Mutating a minibinder against a zinc-dependent peptidase

The target is a zinc-dependent peptidase from the Bacteroidota/Chlorobiota group.

Target sequence: MFKAFFNKKPEKAKLEIELLGFHDSLFFKRLKEDMEKRLPISVEEFESLYDIEDAFNEQRQQYYTPDILKHLHDQNNGNSVYRMAILNVDIFNPVFKYLYGEAQLNGRISVVSLFRLHEELYTGQADSALLFQRALKEVYHEFGHNLGLIHCLDWDCVMHTSTSVEEIDIKGGFYCSNCFRQIKIS

Starting binder: MKSLREKIKERTKIEIEIFGLPSLKDLQEQIYFMFEMYAKSKGSELTDEKKDEIDEIVEEVVEEYKKEQ

Computed backbone of the complex, before any changes:
């Protein structure tokens, strides 16, 4: 009876990450560790029955992000849970011929594609450390949109726009002071 | 070849389909967000005149959506 009036303090906001169409426990572990160190969030892996091939477009040989976003939205009834899909396939939407990622502004849902972050796409030389650094920046960038951040003009800020992996590589790896001050994690 | 107006209409319909119909203002802000990115990718900025055009297009799509319900 009296327990109903003394609710627990709100737990940390939760980010559930789904690796769609591939499995990489070391990649997820490193991502979780970095994010939980720098943000007051809990990062957990999520797994669903969604088949990424349902988003495939045969003519483009790419995957349609609105279908992936709808999957994440339809599965996410947990009011205070953020959800991100990370893909190892190439994506597009009606506006862009390809993307590194897409996110709902002030929302709960985001997508990141590793496909164009792989160094071997450009030089033929695989570089897993560079892939992880690029992925981490793109993850923070898209999550920042969920947290209400728009693009930033500061090159030392991860919210700076990037149109190439070279631009991802030179920009900062986390939110600048102004952007960080504006985030709201709920 | 899709015009910018058609791209805006299509994206607005998709936004409603995925996330449902929010307030008109919230929907307009989501569409601004997408098309600010598009303008920057072309080396430009989203003008106030274009924002006004987006407002009209988004409202038109919302009205059409409500008639179909």
């Amino acid at each position: 009876m009296f327990k109903a009036f003394f609710n627990k303090k709100p737990e940390k906001a939760k980010l559930e990450i789904e690796l769609l169409g591939f499995h990489d426990s070391l990649f997820f572990k490193r991502l979780k560790e970095d994010m939980e160190k720098r943000l007051p969030i809990s990062v957990e892996e999520f797994e669903s029955l969604y088949d990424i091939e349902d988003a495939f477009n045969e003519q483009r040989q790419q995957y349609y992000t609105p279908d992936i976003l709808k999957h994440l939205h339809d599965q996410n009834n947990g009011n205070s849970v953020y959800r991100m899909a990370i893909l190892n396939v190439d994506i597009f939407n009606p506006v862009f011929k390809y993307l590194y990622g897409e996110a709902q502004l002030n929302g709960r849902i985001s997508v990141v594609s590793l496909f164009r972050l792989h160094e071997e796409l450009y030089t033929g030389q695989a570089d897993s450390a560079l892939l992880f650094q690029r992925a981490l920046k793109e993850v923070y960038h898209e999550f920042g949109h969920n947290l209400g951040l728009i693009h930033c003009l500061d090159w030392d800020c991860v919210m700076h726009t990037s149109t190439s992996v070279e631009e991802i590589d030179i920009k900062g790896g986390f939110y600048c002071s102004n952007c960080f001050r504006q985030i709201k994690i709920s | 070849m899709k015009s910018l107006r058609e791209k805006i209409k299509e994206r607005t319909k998709i936004e409603i389909e995925i996330f449902g119909l929010p307030s008109l203002k919230d929907l307009q802000e989501q569409i601004y967000f997408m098309f600010e990115m598009y303008a920057k990718s072309k080396g430009s900025e989203l003008t106030d005149e274009k924002k006004d055009e987006i407002d009209e297009i988004v409202e038109e799509v919302v009205e059409e959506y409500k008639k179909e319900q």

All structures and binding outcomes here were computed, not measured.

1. Basically, Gln30Arg with Phe33Asn, both in binder helix 2, pushed predicted binding far downward. Gln30 had hydrogen-bonded to the backbone of the target's Leu105, and Phe33 had rested against its Leu105 and His145. The variant could not be docked reliably, and neither mutation could be blamed individually.

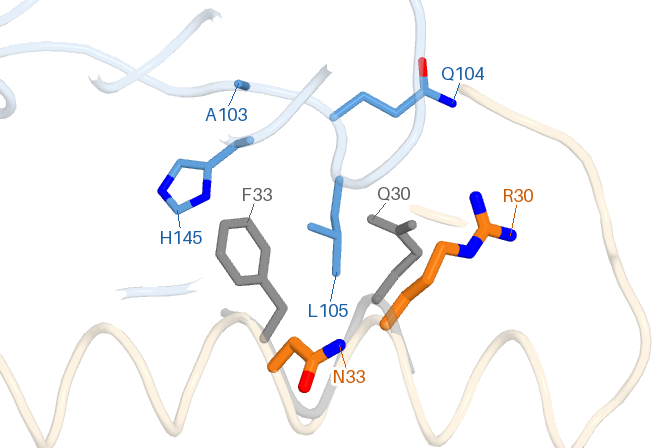
Gln30Arg and Phe33Asn near the target's Leu105 and His145, with old side chains gray, new ones orange and target residues blue. Each close-up shows one of several predicted models, with close polar atoms joined by dashes; the description keeps to bonds found in a majority of the models.

2. The complex with Phe33Arg alone was likely far looser than with the starting design. No trustworthy pose emerged. A long, charged side chain was presumably a poor substitute for a ring lying against the target's Leu105 and His145.

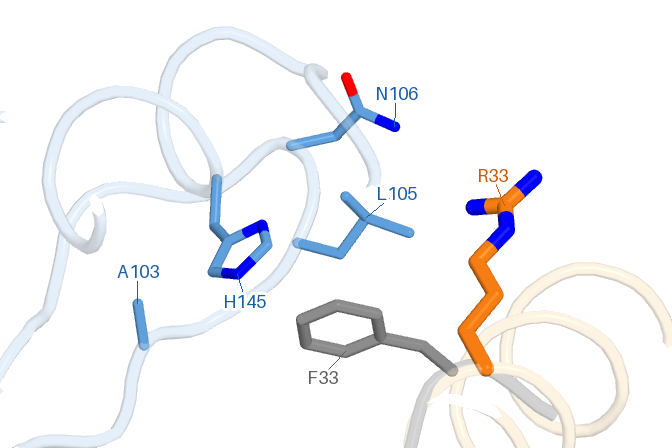
Phe33Arg, overlaid on the earlier pose, near the target's Leu105 and His145.

3. Phe33Gln with Met34Tyr yielded a binder predicted to grip much less firmly. Its placement was uncertain. Besides removing the ring at 33, the pair put a rigid aromatic where flexible Met34 had fitted against the target's Val95 and Phe96.

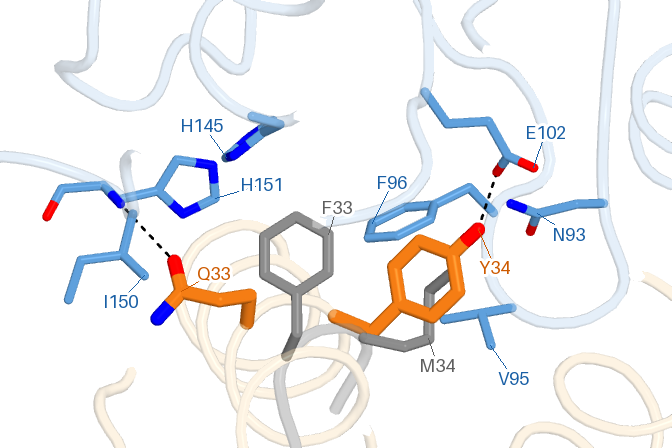
Phe33Gln and Met34Tyr near the target's Val95, Phe96, His145 and His151.

4. Phe19Tyr with Gln30Lys was predicted to be highly unfavorable for binding. Phe19, in helix 1, had touched the target's His73, Gln104 and Ile109. With no dependable model of the complex, I couldn't tell whether the added hydroxyl or the new charge at 30 mattered more.

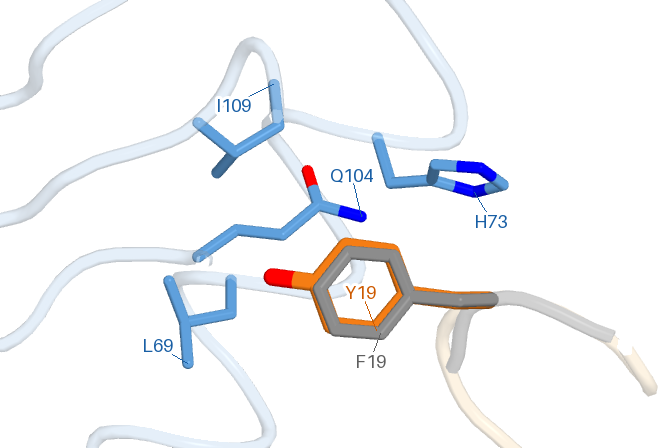
Phe19Tyr, overlaid on the earlier pose, near the target's His73, Gln104 and Ile109.

5. Met34His with Met37Tyr sent predicted binding sharply downward. The two methionines had together covered the target's Val95, Phe96 and His151, and the variant found no convincing position. Stiffer, more polar rings may have fitted this largely greasy patch badly.

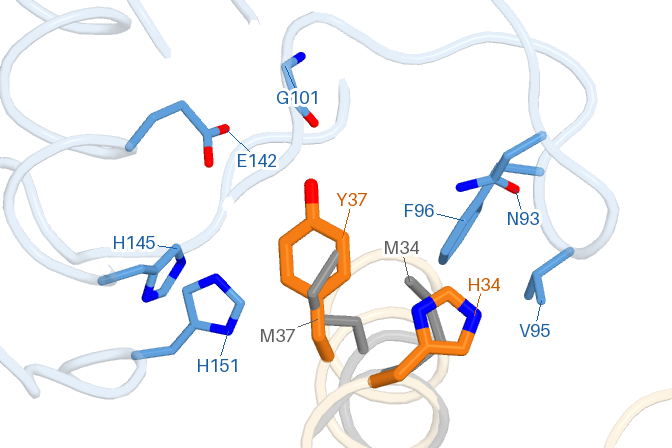
Met34His and Met37Tyr, overlaid on the earlier pose, near the target's Val95, Phe96 and His151.

6. With Arg11Lys and Phe35Glu, the complex was likely much looser than with the starting design. Arg11 had formed a salt bridge with the target's Glu102, and Phe35 had leaned on its Val95. The new pose was unreliable, but since lysine kept the positive charge, I suspected the acid introduced beside that valine.

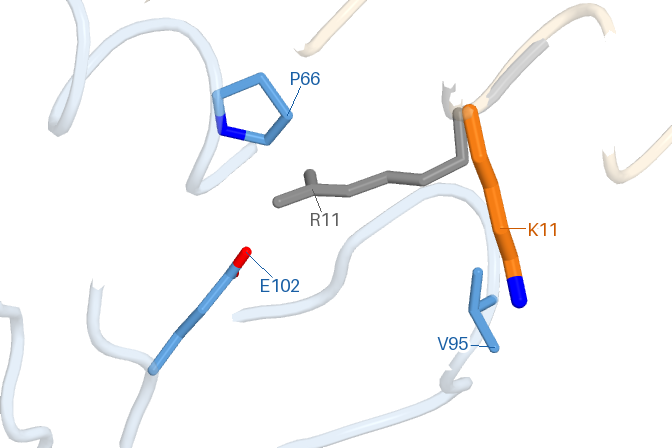
Arg11Lys, overlaid on the earlier pose, near the target's Val95 and Glu102.

7. Arg11Tyr, in helix 1, yielded a binder predicted to grip far more firmly, and it became the best design so far. Tyrosine traded the salt bridge for a hydrogen bond to the same target residue, Glu102, and added packing on Val95. Serving both a polar and a nonpolar neighbor apparently outweighed two drawbacks: binder Glu15 now sat near the like-charged Glu102, and binder Gln30 stopped packing against the target's Leu105.

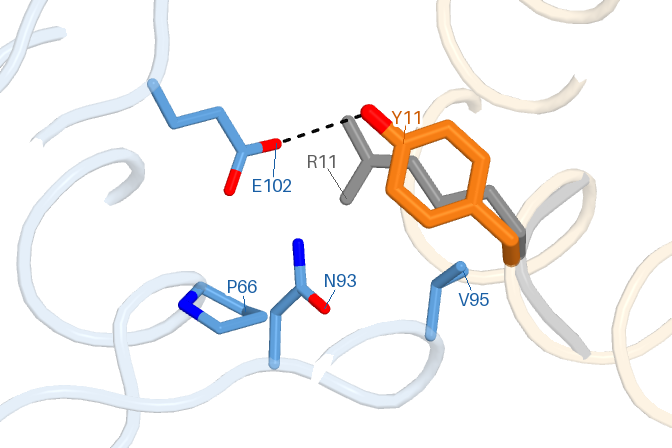
Arg11Tyr near the target's Val95 and Glu102.

8. Phe19Trp with Phe35Leu was strongly unfavorable for predicted binding. Tryptophan kept the old contacts and also reached the target's Leu69, but Leu35 lost hold of its Val95, and binder Glu10 left the target's Pro94. Binder residues 17, 26 and 29 gained contacts, which evidently did not compensate. Uncovering the Pro94 and Val95 loop was a plausible cause, though neither mutation was tried alone.

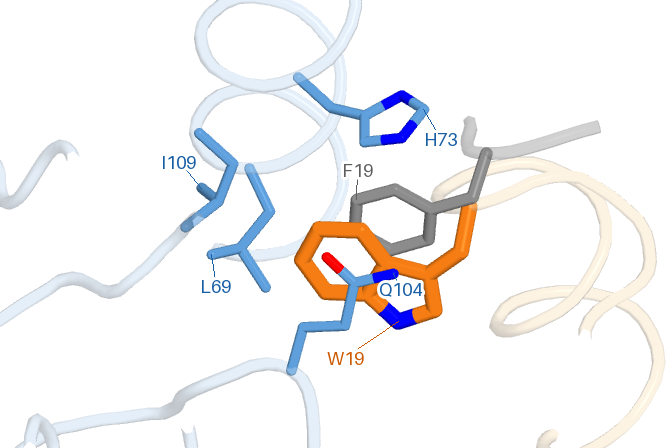
Phe19Trp near the target's Leu69, His73, Gln104 and Ile109.

9. Basically, Phe19Tyr with Lys40Tyr pushed predicted binding upward, and both were carried forward. Tyr19 had the same partners as phenylalanine. In helix 2, Lys40 had only grazed the target's Thr161, whereas Tyr40 lay against Thr161 and Thr163. That broader contact was the likelier source of the gain, and the tolerance of Tyr19 cast suspicion on Gln30Lys in variant 4.

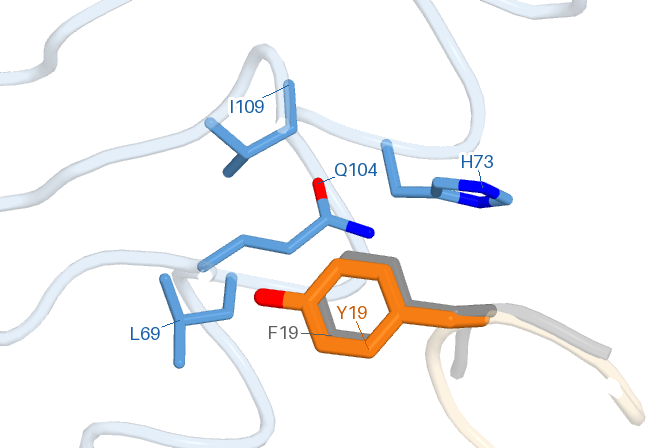
Phe19Tyr near the target's His73, Gln104 and Ile109.

10. The complex with Met37Leu was likely no different in strength from that with the best design so far. Leucine met the target's Phe96 and His151 just as methionine had, as might be expected of a similarly sized hydrophobic residue. Met37 stayed.

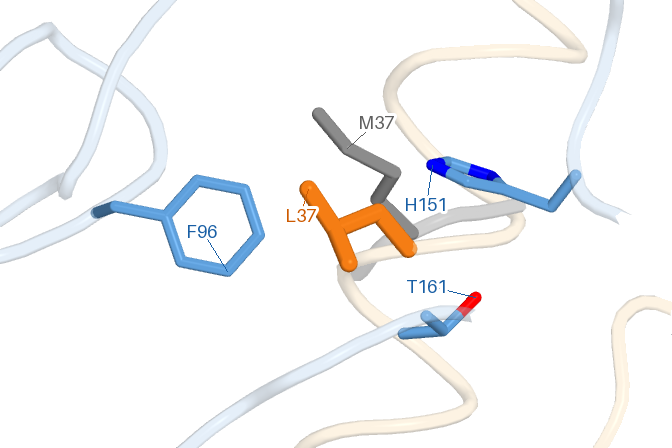
Met37Leu near the target's Phe96, His151 and Thr161.

11. Lys50Leu yielded a binder predicted to hold about as firmly, and it was not kept. This helix 3 position had no lasting contact with the target either way. A hydrogen bond appeared between binder Glu36 and the target's His151, without evident benefit.

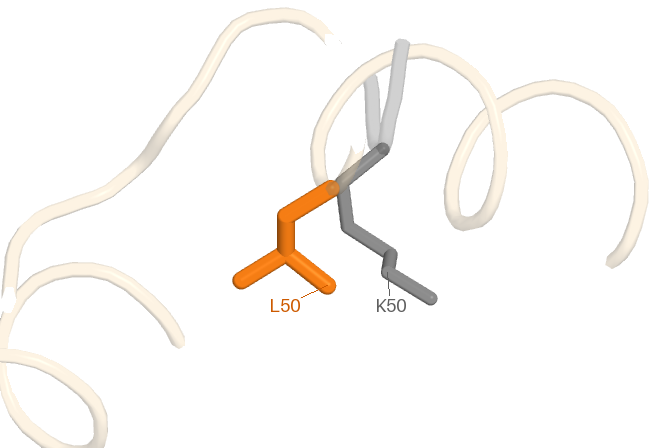
Lys50Leu, with no target residue close enough to draw.

12. Ile18Glu with Phe33Gln was very unfavorable for predicted binding. Ile18, in helix 1, had nestled against the target's Pro66, Leu69 and Lys70, while Phe33 had touched its Leu105, His145 and His151. No credible pose remained. Burying a carboxylate against proline and leucine would be costly, although the pairing left the cause open.

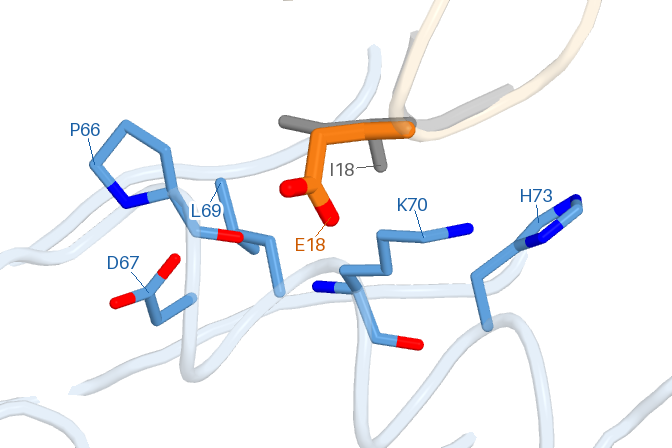
Ile18Glu, overlaid on the earlier pose, near the target's Pro66, Leu69 and Lys70.

13. Phe33Gln with Met37Val moved predicted binding upward, giving a new best design so far. Gln33 gave up the ring's packing on the target's Leu105 and His145, but touched Ile150 and hydrogen-bonded to both the backbone and side chain of His151. Val37 kept the target's Phe96 and swapped His151 for Thr161. Binder Glu29 now reached the target's Leu105, and Tyr40 gained packing and a hydrogen bond with its Glu167. The smaller valine may have made room for glutamine at His151. Gln33 was clearly workable in this setting, which pointed toward its partner mutations in variants 3 and 12.

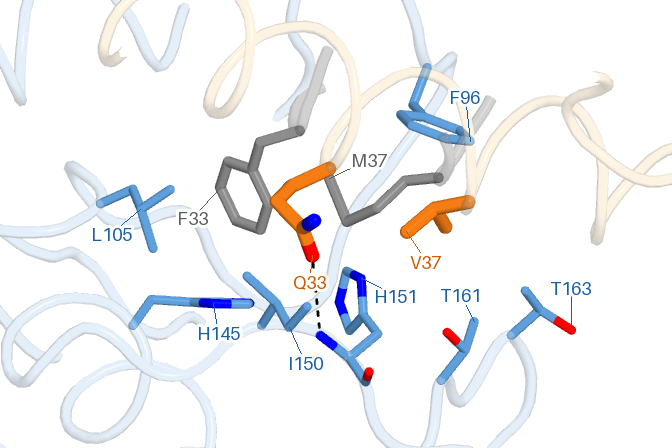
Phe33Gln and Met37Val near the target's Phe96, Ile150, His151 and Thr161.

14. With Glu17Tyr and Gln33Asn, the complex was likely looser than with the best design so far. In helix 1, Glu17 had hardly reached the target's Lys70, while Tyr17 packed against it and made a backbone hydrogen bond. Asn33, one carbon shorter than glutamine, kept one hydrogen bond to the target's His151 but lost the backbone bond and the Ile150 contact. Binder Glu29 also let go of the target's Leu105, while Gln30 and Glu36 picked up contacts.

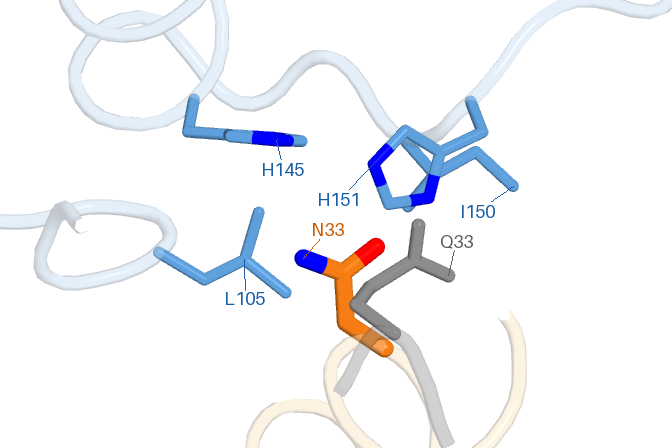
Gln33Asn near the target's Ile150 and His151.

15. Glu17Tyr alone yielded a binder expected to grip about as firmly, so it was not adopted. The same contacts with the target's Lys70 formed, without an apparent payoff. This implicated Gln33Asn in the previous loss, probably through its shorter reach.

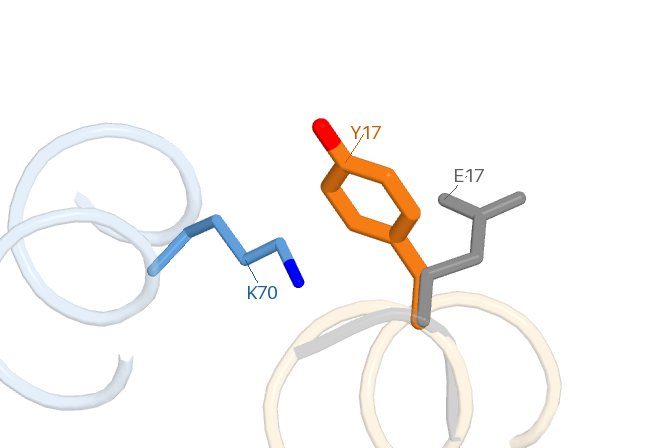
Glu17Tyr beside the target's Lys70.

16. Pro22Lys with Lys66Leu was roughly neutral for predicted binding and was set aside. Neither binder position, one in a loop and the other in helix 3, engaged the target consistently before or after.

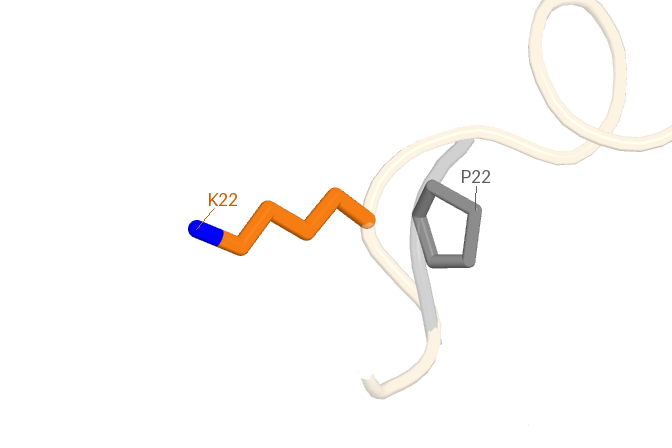
Pro22Lys, with no target residue near enough to show.

17. Basically, Tyr19Leu with Gln33Tyr pushed predicted binding downward. Leu19 kept only the target's Gln104, losing His73 and Ile109. Tyr33 packed on the target's Leu105, His145 and His151 and hydrogen-bonded to its Ala103 backbone, but gave up both hydrogen bonds to His151. Binder Glu29 again lost the target's Leu105. Either mutation could have been responsible.

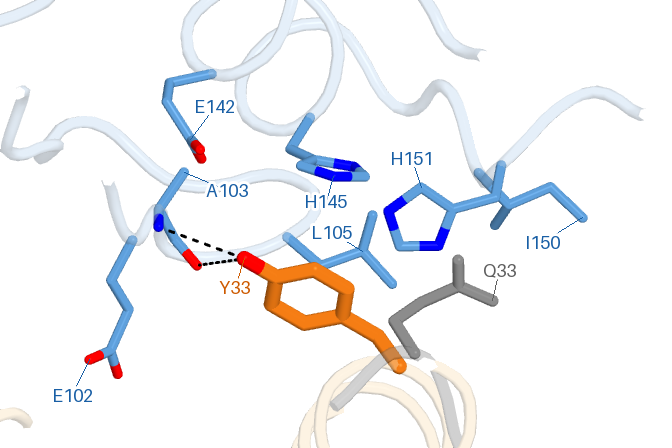
Gln33Tyr near the target's Ala103, Leu105, His145 and His151.

The best design overall was variant 13, carrying Arg11Tyr, Phe19Tyr, Phe33Gln, Met37Val and Lys40Tyr. It was predicted to bind far better than the starting design, with a confidently modelled interface.

Final binder: MKSLREKIKEYTKIEIEIYGLPSLKDLQEQIYQMFEVYAYSKGSELTDEKKDEIDEIVEEVVEEYKKEQ

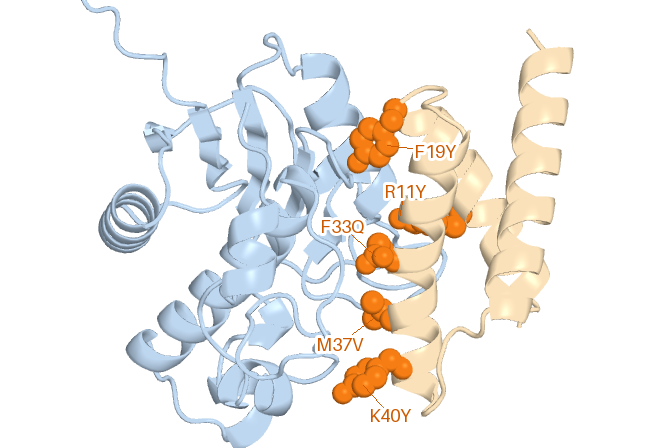
The final complex, with the target pale blue, the binder pale orange and the side chains changed from the start as orange spheres.

On binder helix 1, the predictions favored tyrosine at 11, spanning the target's Val95 and Glu102, which was the one gain traced to a single mutation. They also favored keeping hydrophobic Ile18 against the target's Pro66 and Leu69, and phenylalanine or tyrosine at 19 against its His73, Gln104 and Ile109. Binder Glu10 and Ile14 covered the target's Pro94, though neither was varied.

On helix 2, they favored keeping Met34, Phe35 and the untested Tyr38 over the target's Val95 and Phe96, and Gln30 bonded to its Leu105 backbone. Glutamine at 33 suited the target's His151 when paired with small, nonpolar valine at 37, and tyrosine at 40 suited its Thr161, Thr163 and Glu167.

The predictions argued against arginine or asparagine at binder position 33. On weaker evidence from paired mutations, they also disfavored acids at 18 or 35, positive charges at 30, rings at 34 or 37, and leucine or tryptophan at 19. Mutations away from the interface made little predicted difference.